User: How does this antibody Fv sit on its target, a bacterial protein containing a 4'-phosphopantetheinyl transferase domain?
Target: MEILGVGTDIEIINSFRAKPYDGHKVLYNKIFSKAEISYCLNKNDSYASFAGKFCAKEAVIKAFKHTNLFDIISVEIINNANGEPEAFTNGNKLHCFLSISHTNDQALAFCVAYA
Starting design: VH: EVQLQESGPSLVKPSQTLSLTCSVTGDSITDYFWSWIRKFPGNKLEYMGYINTAGSAYYHPSLKSRISITRDTSKNQYYLQLNSVTTEDTATYYCARDDDPYWGQGTSVTVSS VL: DIVLTQSPATLSVTPGDSVSLSCRASQSIDRVLHWYQQKSHESPRLLIKYANKLESGIPSRFSGSGSGTDFTLSINSVETEDFGMYFCQQGYYNPWTFGGGTKLEIK

Predicted complex (target, then binder):
Amino acid sequence: MEILGVGTDIEIINSFRAKPYDGHKVLYNKIFSKAEISYCLNKNDSYASFAGKFCAKEAVIKAFKHTNLFDIISVEIINNANGEPEAFTNGNKLHCFLSISHTNDQALAFCVAYA
Amino acid sequence: EVQLQESGPSLVKPSQTLSLTCSVTGDSITDYFWSWIRKFPGNKLEYMGYINTAGSAYYHPSLKSRISITRDTSKNQYYLQLNSVTTEDTATYYCARDDDPYWGQGTSVTVSS
Amino acid sequence: DIVLTQSPATLSVTPGDSVSLSCRASQSIDRVLHWYQQKSHESPRLLIKYANKLESGIPSRFSGSGSGTDFTLSINSVETEDFGMYFCQQGYYNPWTFGGGTKLEIK
């Protein structure tokens, strides 16, 4: 297995709470896909989930910067049946390992792209 | 006030391409997700697909080989193209804004020779 | 595809009755279930988002409940304007799907 890149990102969750979805839909629609928004709004702490998804998208972009094809909206983070995050672009699963964690105050994600 | 209006032919022959336009006023089409939904005779609804804020489209898997959703941001319009239609594509077609759903009035399309 | 089964197919009631409409999903969709009303010759109108969130401008006699696979739309004291079709729609799994509908009609 060849590692093609690594990426990480960390975000303050309160940055997302300060700009809630209902008052900032245009901002969220330019960052998150419909599926990501639906997933996060369904969670008990929506903004921890939004921060986690944002971190994951940024980590993926950093891990795949050798492709130059990614902006944040084009990367989609979808949880599988086991609740594990997976990254997609245009419906195609990306070859990477992806992990998301958060505390009460911060979210972080780590991505390893592989061949 | 957000308004959506479908336009296009009411009759299309089998094997031809169905082309519909949704004209949007009150919002910029680059700020929201915009969808096409159809209602078959017998009141069955099918979500056909949508276009995101960057102009990328996502389709129902059963339609993926023959559907296209595109937009023209200068006209604030988005479009449905459905190739190789059959009589089973006869339906009322709606355009809609997905997040805070505003629907058009619907346009009835019959596929018949 | 996630199949949404709505029951009953038809519900005949007198104005003033309280009713419940059922939507059952073929597998868990958590709370990502939306309810629409469609009257004859009109576009669908969103009533409830995420199982229980009433949309702005929708009368408070409408309410929703449920999560997982079993969902209910309730109408407390049906009014004559409420007769028509009711559809559930899931947004949890692609492709997004609709139920077959329940017709609410005057008895």
């Amino acid at each position: 297995m060849e590692i093609l890149g690594v990426g990480t990102d960390i975000e303050i969750i309160n940055s997302f709470r300060a700009k809630p979805y209902d008052g900032h839909k245009v901002l969220y629609n330019k960052i998150f896909s419909k599926a990501e928004i639906s997933y996060c709004l369904n969670k008990n702490d929506s903004y921890a989930s939004f921060a986690g998804k944002f971190c994951a998208k940024e980590a993926v972009i950093k891990a795949f910067k050798h492709t130059n094809l990614f902006d944040i909206i084009s990367v989609e983070i979808i949880n599988n049946a086991n609740g594990e995050p997976e990254a997609f672009t245009n419906g195609n699963k990306l070859h990477c390992f992806l992990s998301i964690s958060h505390t009460n105050d911060q979210a972080l994600a780590f991505c390893v792209a592989y061949a | 006030e957000v308004q959506l209006q479908e336009s296009g032919p009411s009759l299309v022959k089998p094997s031809q391409t169905l082309s519909l336009t949704c004209s949007v006023t009150g919002d910029s089409i680059t700020d929201y997700f915009w969808s096409w939904i159809r209602k078959f005779p017998g009141n069955k609804l099918e979500y056909m697909g949508y276009i995101n804020t960057a102009g990328s489209a996502y389709y129902h898997p059963s339609l993926k080989s023959r559907i296209s959703i595109t937009r023209d941001t200068s006209k604030n319009q988005y479009y449905l193209q459905l190739n190789s239609v059959t009589t089973e594509d006869t339906a009322t077609y709606y355009c809609a804004r997905d997040d805070d759903p505003y629907w058009g009035q619907g346009t009835s399309v019959t596929v018949s020779s | 595809d996630i199949v949404l089964t709505q029951s009953p197919a038809t519900l005949s009631v007198t104005p003033g009755d309280s009713v419940s409409l059922s939507c059952r999903a073929s597998q868990s969709i958590d709370r990502v279930l939306h309810w629409y009303q469609q009257k004859s010759h009109e576009s669908p109108r969103l009533l409830i988002k995420y199982a229980n969130k009433l949309e702005s401008g929708i009368p408070s006699r409408f309410s929703g409940s449920g999560s997982g696979t079993d969902f209910t739309l309730s109408i407390n004291s049906v009014e004559t304007e409420d007769f028509g079709m009711y559809f559930c729609q899931q947004g949890y799994y692609n492709p997004w799907t609709f139920g077959g509908g329940t017709k609410l009609e005057i008895k």

Expert: It covers a largely helical, lysine-rich surface. Numbering is sequential along each chain, and residues without a VH or VL label belong to the target. VH D31 pairs with K30, VH D99 pairs with K25, and VH F33 lies across N29, S33, K34 and I37. VH Y50, VH D98 and VL W96 surround K34, while the light chain also reaches L41 and N42. All structures here, and all verdicts on whether binding rises, falls or holds, are computed rather than measured.

User: What does VH Y50L + VL W96Y do? Both original rings rest against K34.

Expert: Predicted binding is stronger, and this mutant becomes the reference. Both smaller side chains still meet K34, and VH D100 takes over the K25 salt bridge from VH D99. Less crowding around K34 may help, but neither mutation is tested alone.

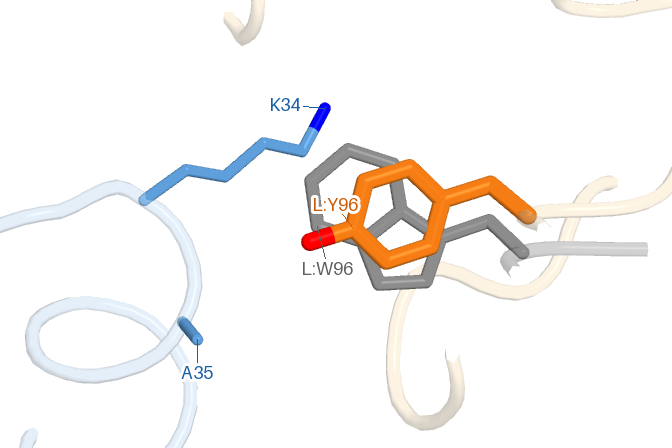
VL W96Y beside K34 and A35, with the old side chain gray, the new one orange and target residues blue. Dashes in these pictures mark polar contacts in a single prediction; the text follows the consensus of the predictions, so the two can differ.

User: And VH Y32S + VL Y92A? The first tyrosine leans on V26, and the second grazes N42.

Expert: The mutant scores far below the reference. The serine only brushes N29, and the alanine has no lasting contact. Uncovering the hydrophobic V26 is a plausible cost.

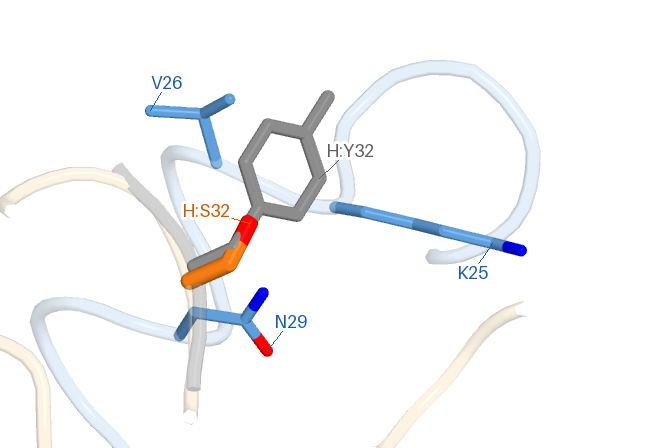
VH Y32S with K25, V26 and N29.

User: What about VH Y32L + VL Y50W, where the tyrosines touch V26 and L41 respectively?

Expert: It underperforms in silico. Leucine meets K25 and V26, and tryptophan keeps L41, but hydrogen bonds from VH D31 to N29 and VH D99 to Y21 disappear, as does VH F33's contact with I37. The new shapes may unsettle their neighbours.

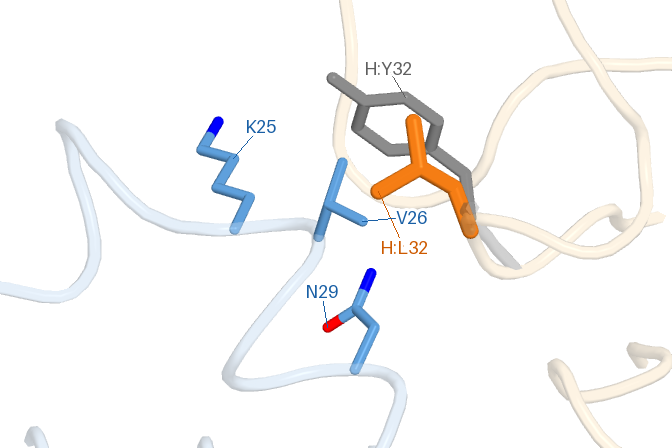
VH Y32L near K25, V26 and N29.

User: VH D98 now forms a salt bridge with K34, and VL V32 touches N42. How does VH D98K + VL V32P fare?

Expert: Predicted binding is much weaker, and no reliable complex emerges. A lysine facing K34 would turn attraction into repulsion, while proline could distort the light-chain loop.

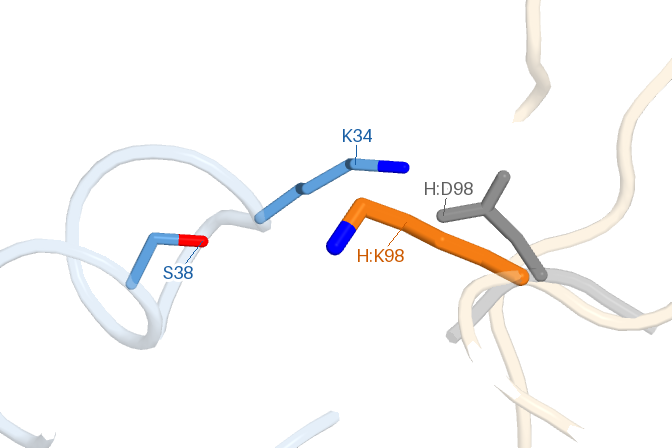
VH D98K overlaid on the reference pose, with K34 and S38.

User: Take VH D31I + VH S56T. The aspartate touches V26, pairs with K30 and bonds to N29 through its backbone; the serine has no steady partner.

Expert: This falls far below the reference in silico, with its placement uncertain. Isoleucine cannot balance K30's charge, which is the likelier problem.

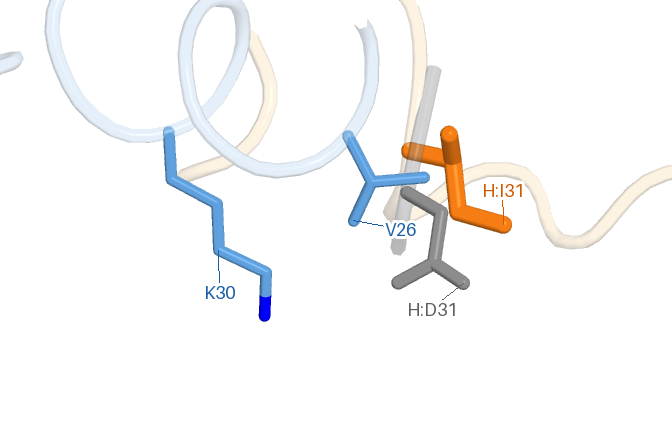
VH D31I with V26 and K30.

User: What happens with VH Y32T + VH D100E, changing the residues against V26 and K25?

Expert: It scores much lower, without a dependable pose. Threonine may be too short to cover V26, and glutamate keeps the charge but shifts its position.

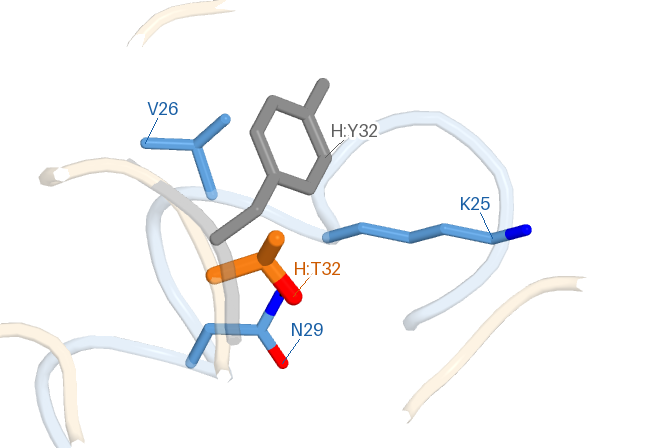
VH Y32T alongside K25, V26 and N29.

User: Consider VH Y32F + VH N52D + VH A54V + VL R31I. The tyrosine meets V26, the asparagine and alanine skim I73, and the arginine's backbone bonds to N42.

Expert: Predicted binding drops sharply. The model cannot place the antibody with confidence, so contacts do not reveal which mutation is responsible.

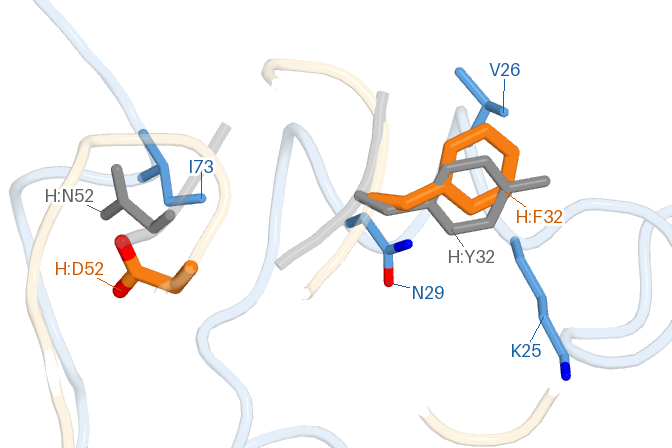
VH Y32F and VH N52D with K25, V26, N29 and I73.

User: And VH L50Y + VH N52D + VH D100L + VL Y96W? The outer two restore the starting rings at K34; the asparagine skims I73, and the aspartate pairs with K25.

Expert: It scores about level, so the reference stays. Both rings meet K34, while VH D52 and VH L100 have no steady partners. VH D99 resumes the K25 salt bridge, suggesting that the loop's acids can substitute for each other.

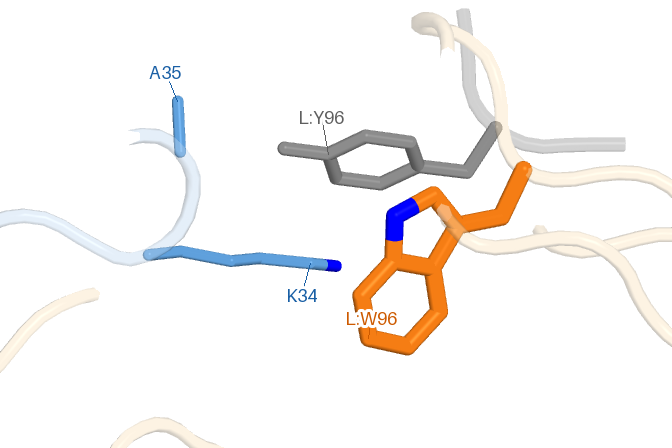
VL Y96W next to K34 and A35.

User: How about VL Y92N + VL Y96F? These tyrosines graze N42 and rest on K34, respectively.

Expert: Predicted binding is weaker. Phenylalanine keeps K34 and the asparagine loses touch with the target, although VL R31 gains hydrogen bonds to N42. The contacts do not clearly explain the decline.

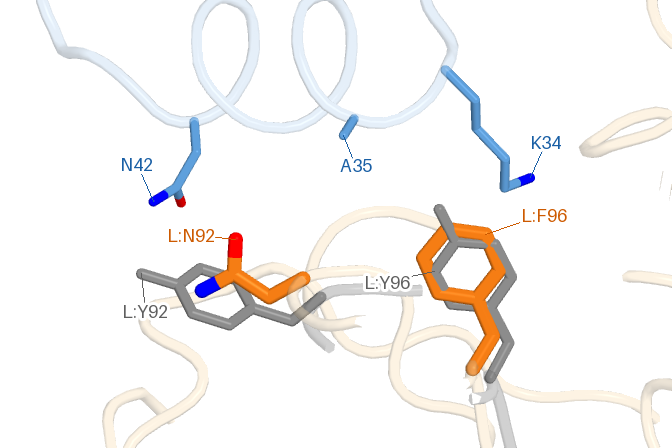
VL Y96F and VL Y92N with K34, A35 and N42.

User: What of VL V32T + VL Y96W, where valine lies against N42 and tyrosine against K34?

Expert: It outperforms the reference in silico and replaces it. Threonine hydrogen-bonds to N42, tryptophan keeps K34, and the VL G91 backbone gains a bond to S38, though VH D31 loses its bond to N29. Threonine resembles valine in shape but offers a hydroxyl, which probably suits N42's amide.

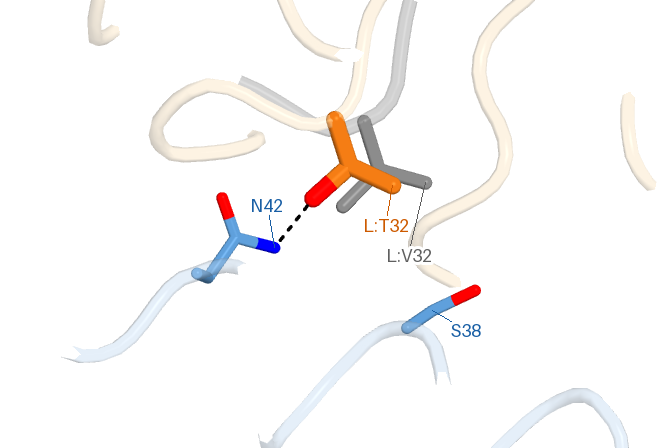
VL V32T with S38 and N42.

User: Take VH D31S + VH D100L + VL D30N + VL W96M. In order, the old residues meet V26 and K30, pair with K25, brush N42 and rest on K34.

Expert: The mutant scores far lower, and its pose is unresolved. Removing three acids near a lysine-rich surface may weaken attraction, and K34 also loses a neighbouring ring.

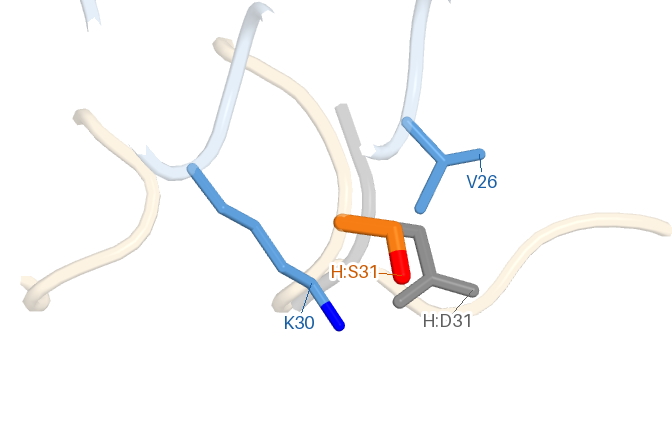
VH D31S superimposed on the reference pose, with V26 and K30.

User: And VH D31S + VL G91S? The aspartate meets V26 and K30, and the glycine's backbone bonds to S38.

Expert: It underperforms in silico. VH S31 keeps V26 but loses the K30 salt bridge, while VL S91 adds a side-chain bond to S38. The lost charge pair may outweigh that gain.

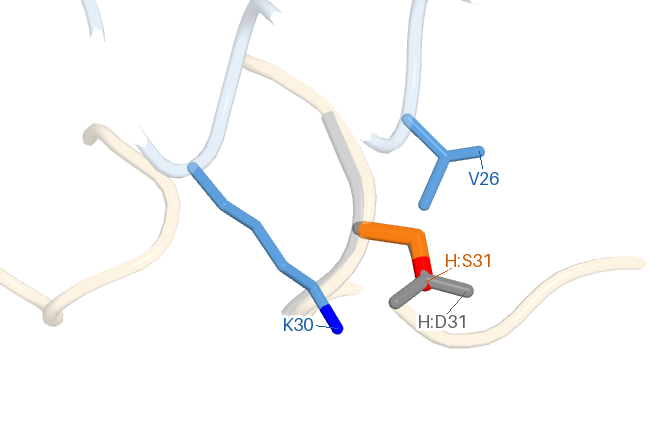
VH D31S beside V26 and K30.

User: What does VH Y32R + VH L50Y + VL Y93G + VL W96Y give? VH Y32 touches V26, VL Y93 has no steady contact, and the other two flank K34.

Expert: Predicted binding is stronger, making this the reference. Arginine lies along K25 and V26 and hydrogen-bonds to N29. Both new tyrosines meet K34, with VH Y50 also bonding to its backbone, and the glycine stays out of contact. VH D99 settles against Y21. The new bonds may offset the arginine's proximity to positive K25 and the loss of VH D100's salt bridge, but no single mutation can be credited.

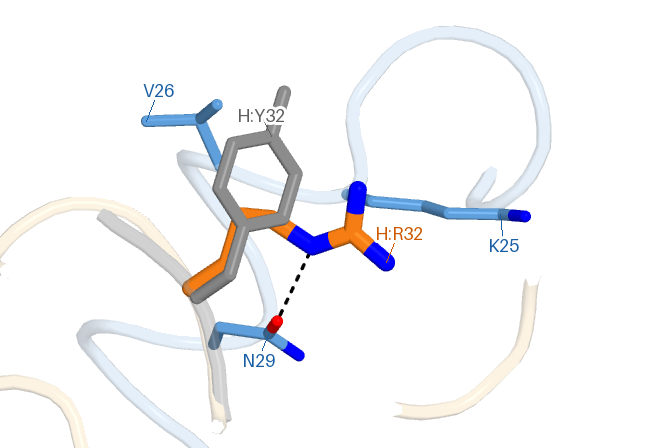
VH Y32R with K25, V26 and N29.

User: Then VH Y50N + VH D99E? The tyrosine holds K34, and the aspartate engages Y21 and, through its backbone, K25.

Expert: This scores well below the reference. Asparagine scarcely reaches K34, and glutamate keeps Y21 but loses the K25 bond. VH R32 also leaves V26, and VL G91 releases S38, suggesting that altered side-chain lengths loosen the wider fit.

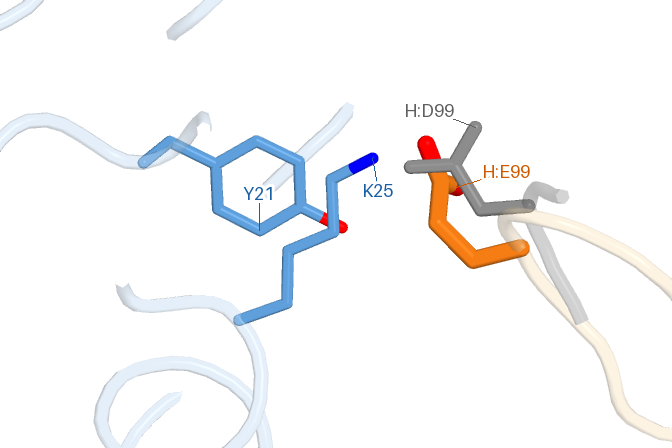
VH D99E near Y21 and K25.

User: What about VH R32F + VL Y96W? Arginine spans K25, V26 and N29, and tyrosine meets K34.

Expert: Predicted binding is much weaker. Phenylalanine retains only V26, and tryptophan stays on K34. New bonds form elsewhere, but VH Y50 and VH D99 lose theirs to K34 and K25. Tryptophan appears in an earlier reference, so the arginine's loss is suspect, though the surroundings differ.

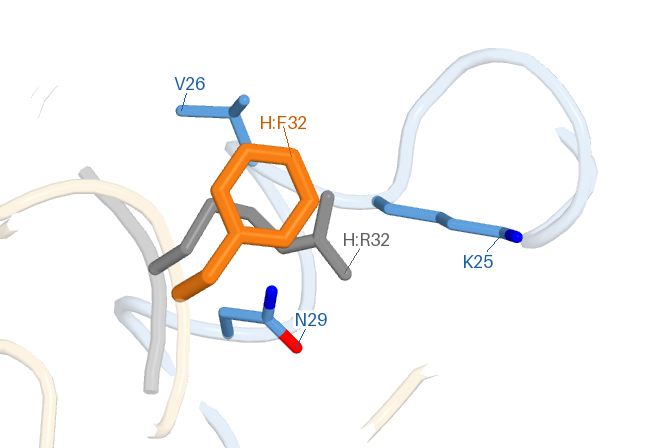
VH R32F alongside K25, V26 and N29.

User: And VH Y50R + VH Y58F? The first tyrosine holds K34, and the second skims I73 and E76.

Expert: It underperforms badly in silico, with no trustworthy pose. Arginine would put positive charge beside K34, a likely source of repulsion.

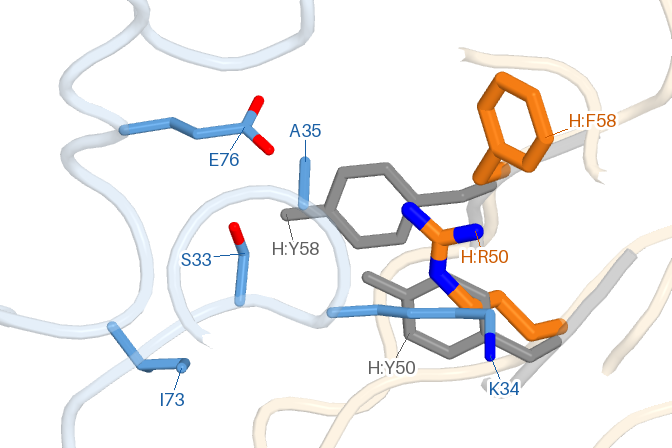
VH Y50R and VH Y58F laid onto the reference pose, with S33, K34, A35, I73 and E76.

User: How does VH A54V + VL R31H compare? Alanine grazes I73, and arginine hydrogen-bonds with N42.

Expert: Predicted binding is essentially unchanged, and the reference stays. Valine sits more fully against I73, while histidine keeps its own backbone bond to N42 but loses the bond to N42's backbone. The effects may be small or may cancel.

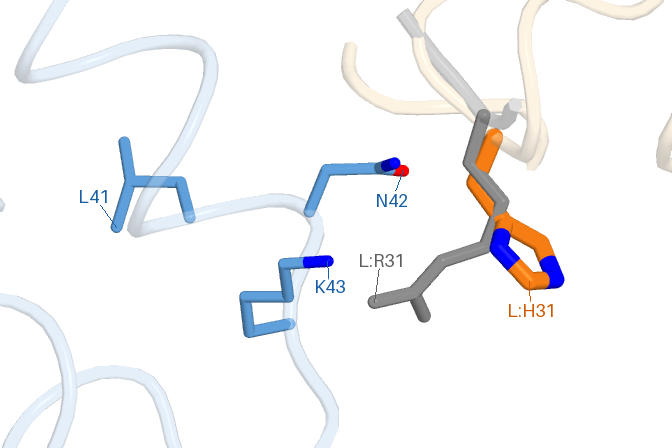
VL R31H with L41, N42 and K43.

User: What about VH D98E + VL D30N + VL Y50A + VL Y96R? The old residues pair with K34 and touch N42, L41 and K34, respectively.

Expert: The mutant scores far below the reference and cannot be placed reliably. Arginine could repel K34 and alanine could uncover L41, but the causes cannot be separated.

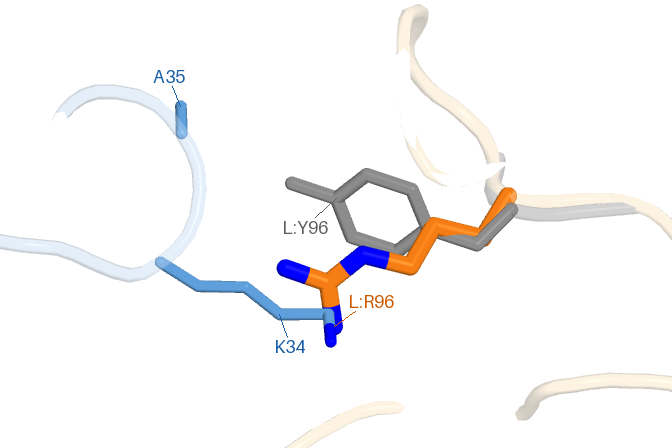
VL Y96R overlaid on the reference pose, with K34 and A35.

User: Which design comes out best overall?

Expert: The one carrying VH Y32R + VL V32T + VL Y93G + VL W96Y relative to the start, with VH Y50 restored. Its predicted binding is much stronger than the starting design's, and its interface is modelled with confidence.
Final design: VH: EVQLQESGPSLVKPSQTLSLTCSVTGDSITDRFWSWIRKFPGNKLEYMGYINTAGSAYYHPSLKSRISITRDTSKNQYYLQLNSVTTEDTATYYCARDDDPYWGQGTSVTVSS VL: DIVLTQSPATLSVTPGDSVSLSCRASQSIDRTLHWYQQKSHESPRLLIKYANKLESGIPSRFSGSGSGTDFTLSINSVETEDFGMYFCQQGYGNPYTFGGGTKLEIK

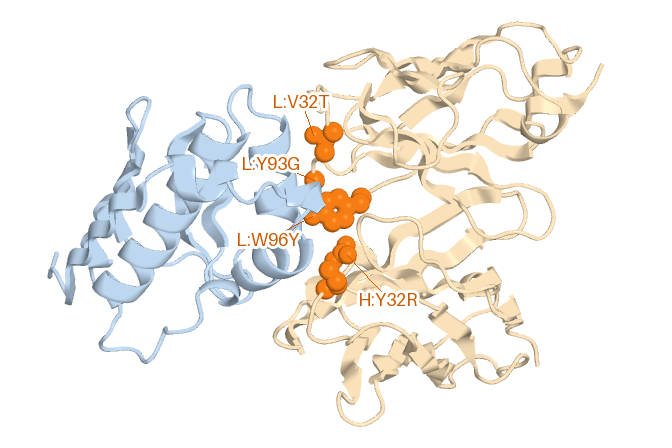
The final complex, with the target pale blue, the binder pale orange and side chains differing from the start as orange spheres.

User: What does this target want from a binder?

Expert: The predictions favor acids near its lysines: VH D31 for K30, VH D98 for K34, and VH D99 beside K25 and Y21. K34 also suits bulky, uncharged neighbours, with VH F33 nearby and tyrosines at VH 50 and VL 96 in the best combination. At VH 32, they favor arginine, long enough to cover V26 and polar enough to bond to N29. On the light chain, they favor a small hydroxyl-bearing residue at VL 32 for N42, VL Y50 against L41, and the VL G91 backbone bonded to S38.

They argue against positive charge beside K34, removing K30's acidic partner, and short or purely hydrophobic side chains at VH 32. Because every mutant combines mutations, these single-position preferences remain inferences.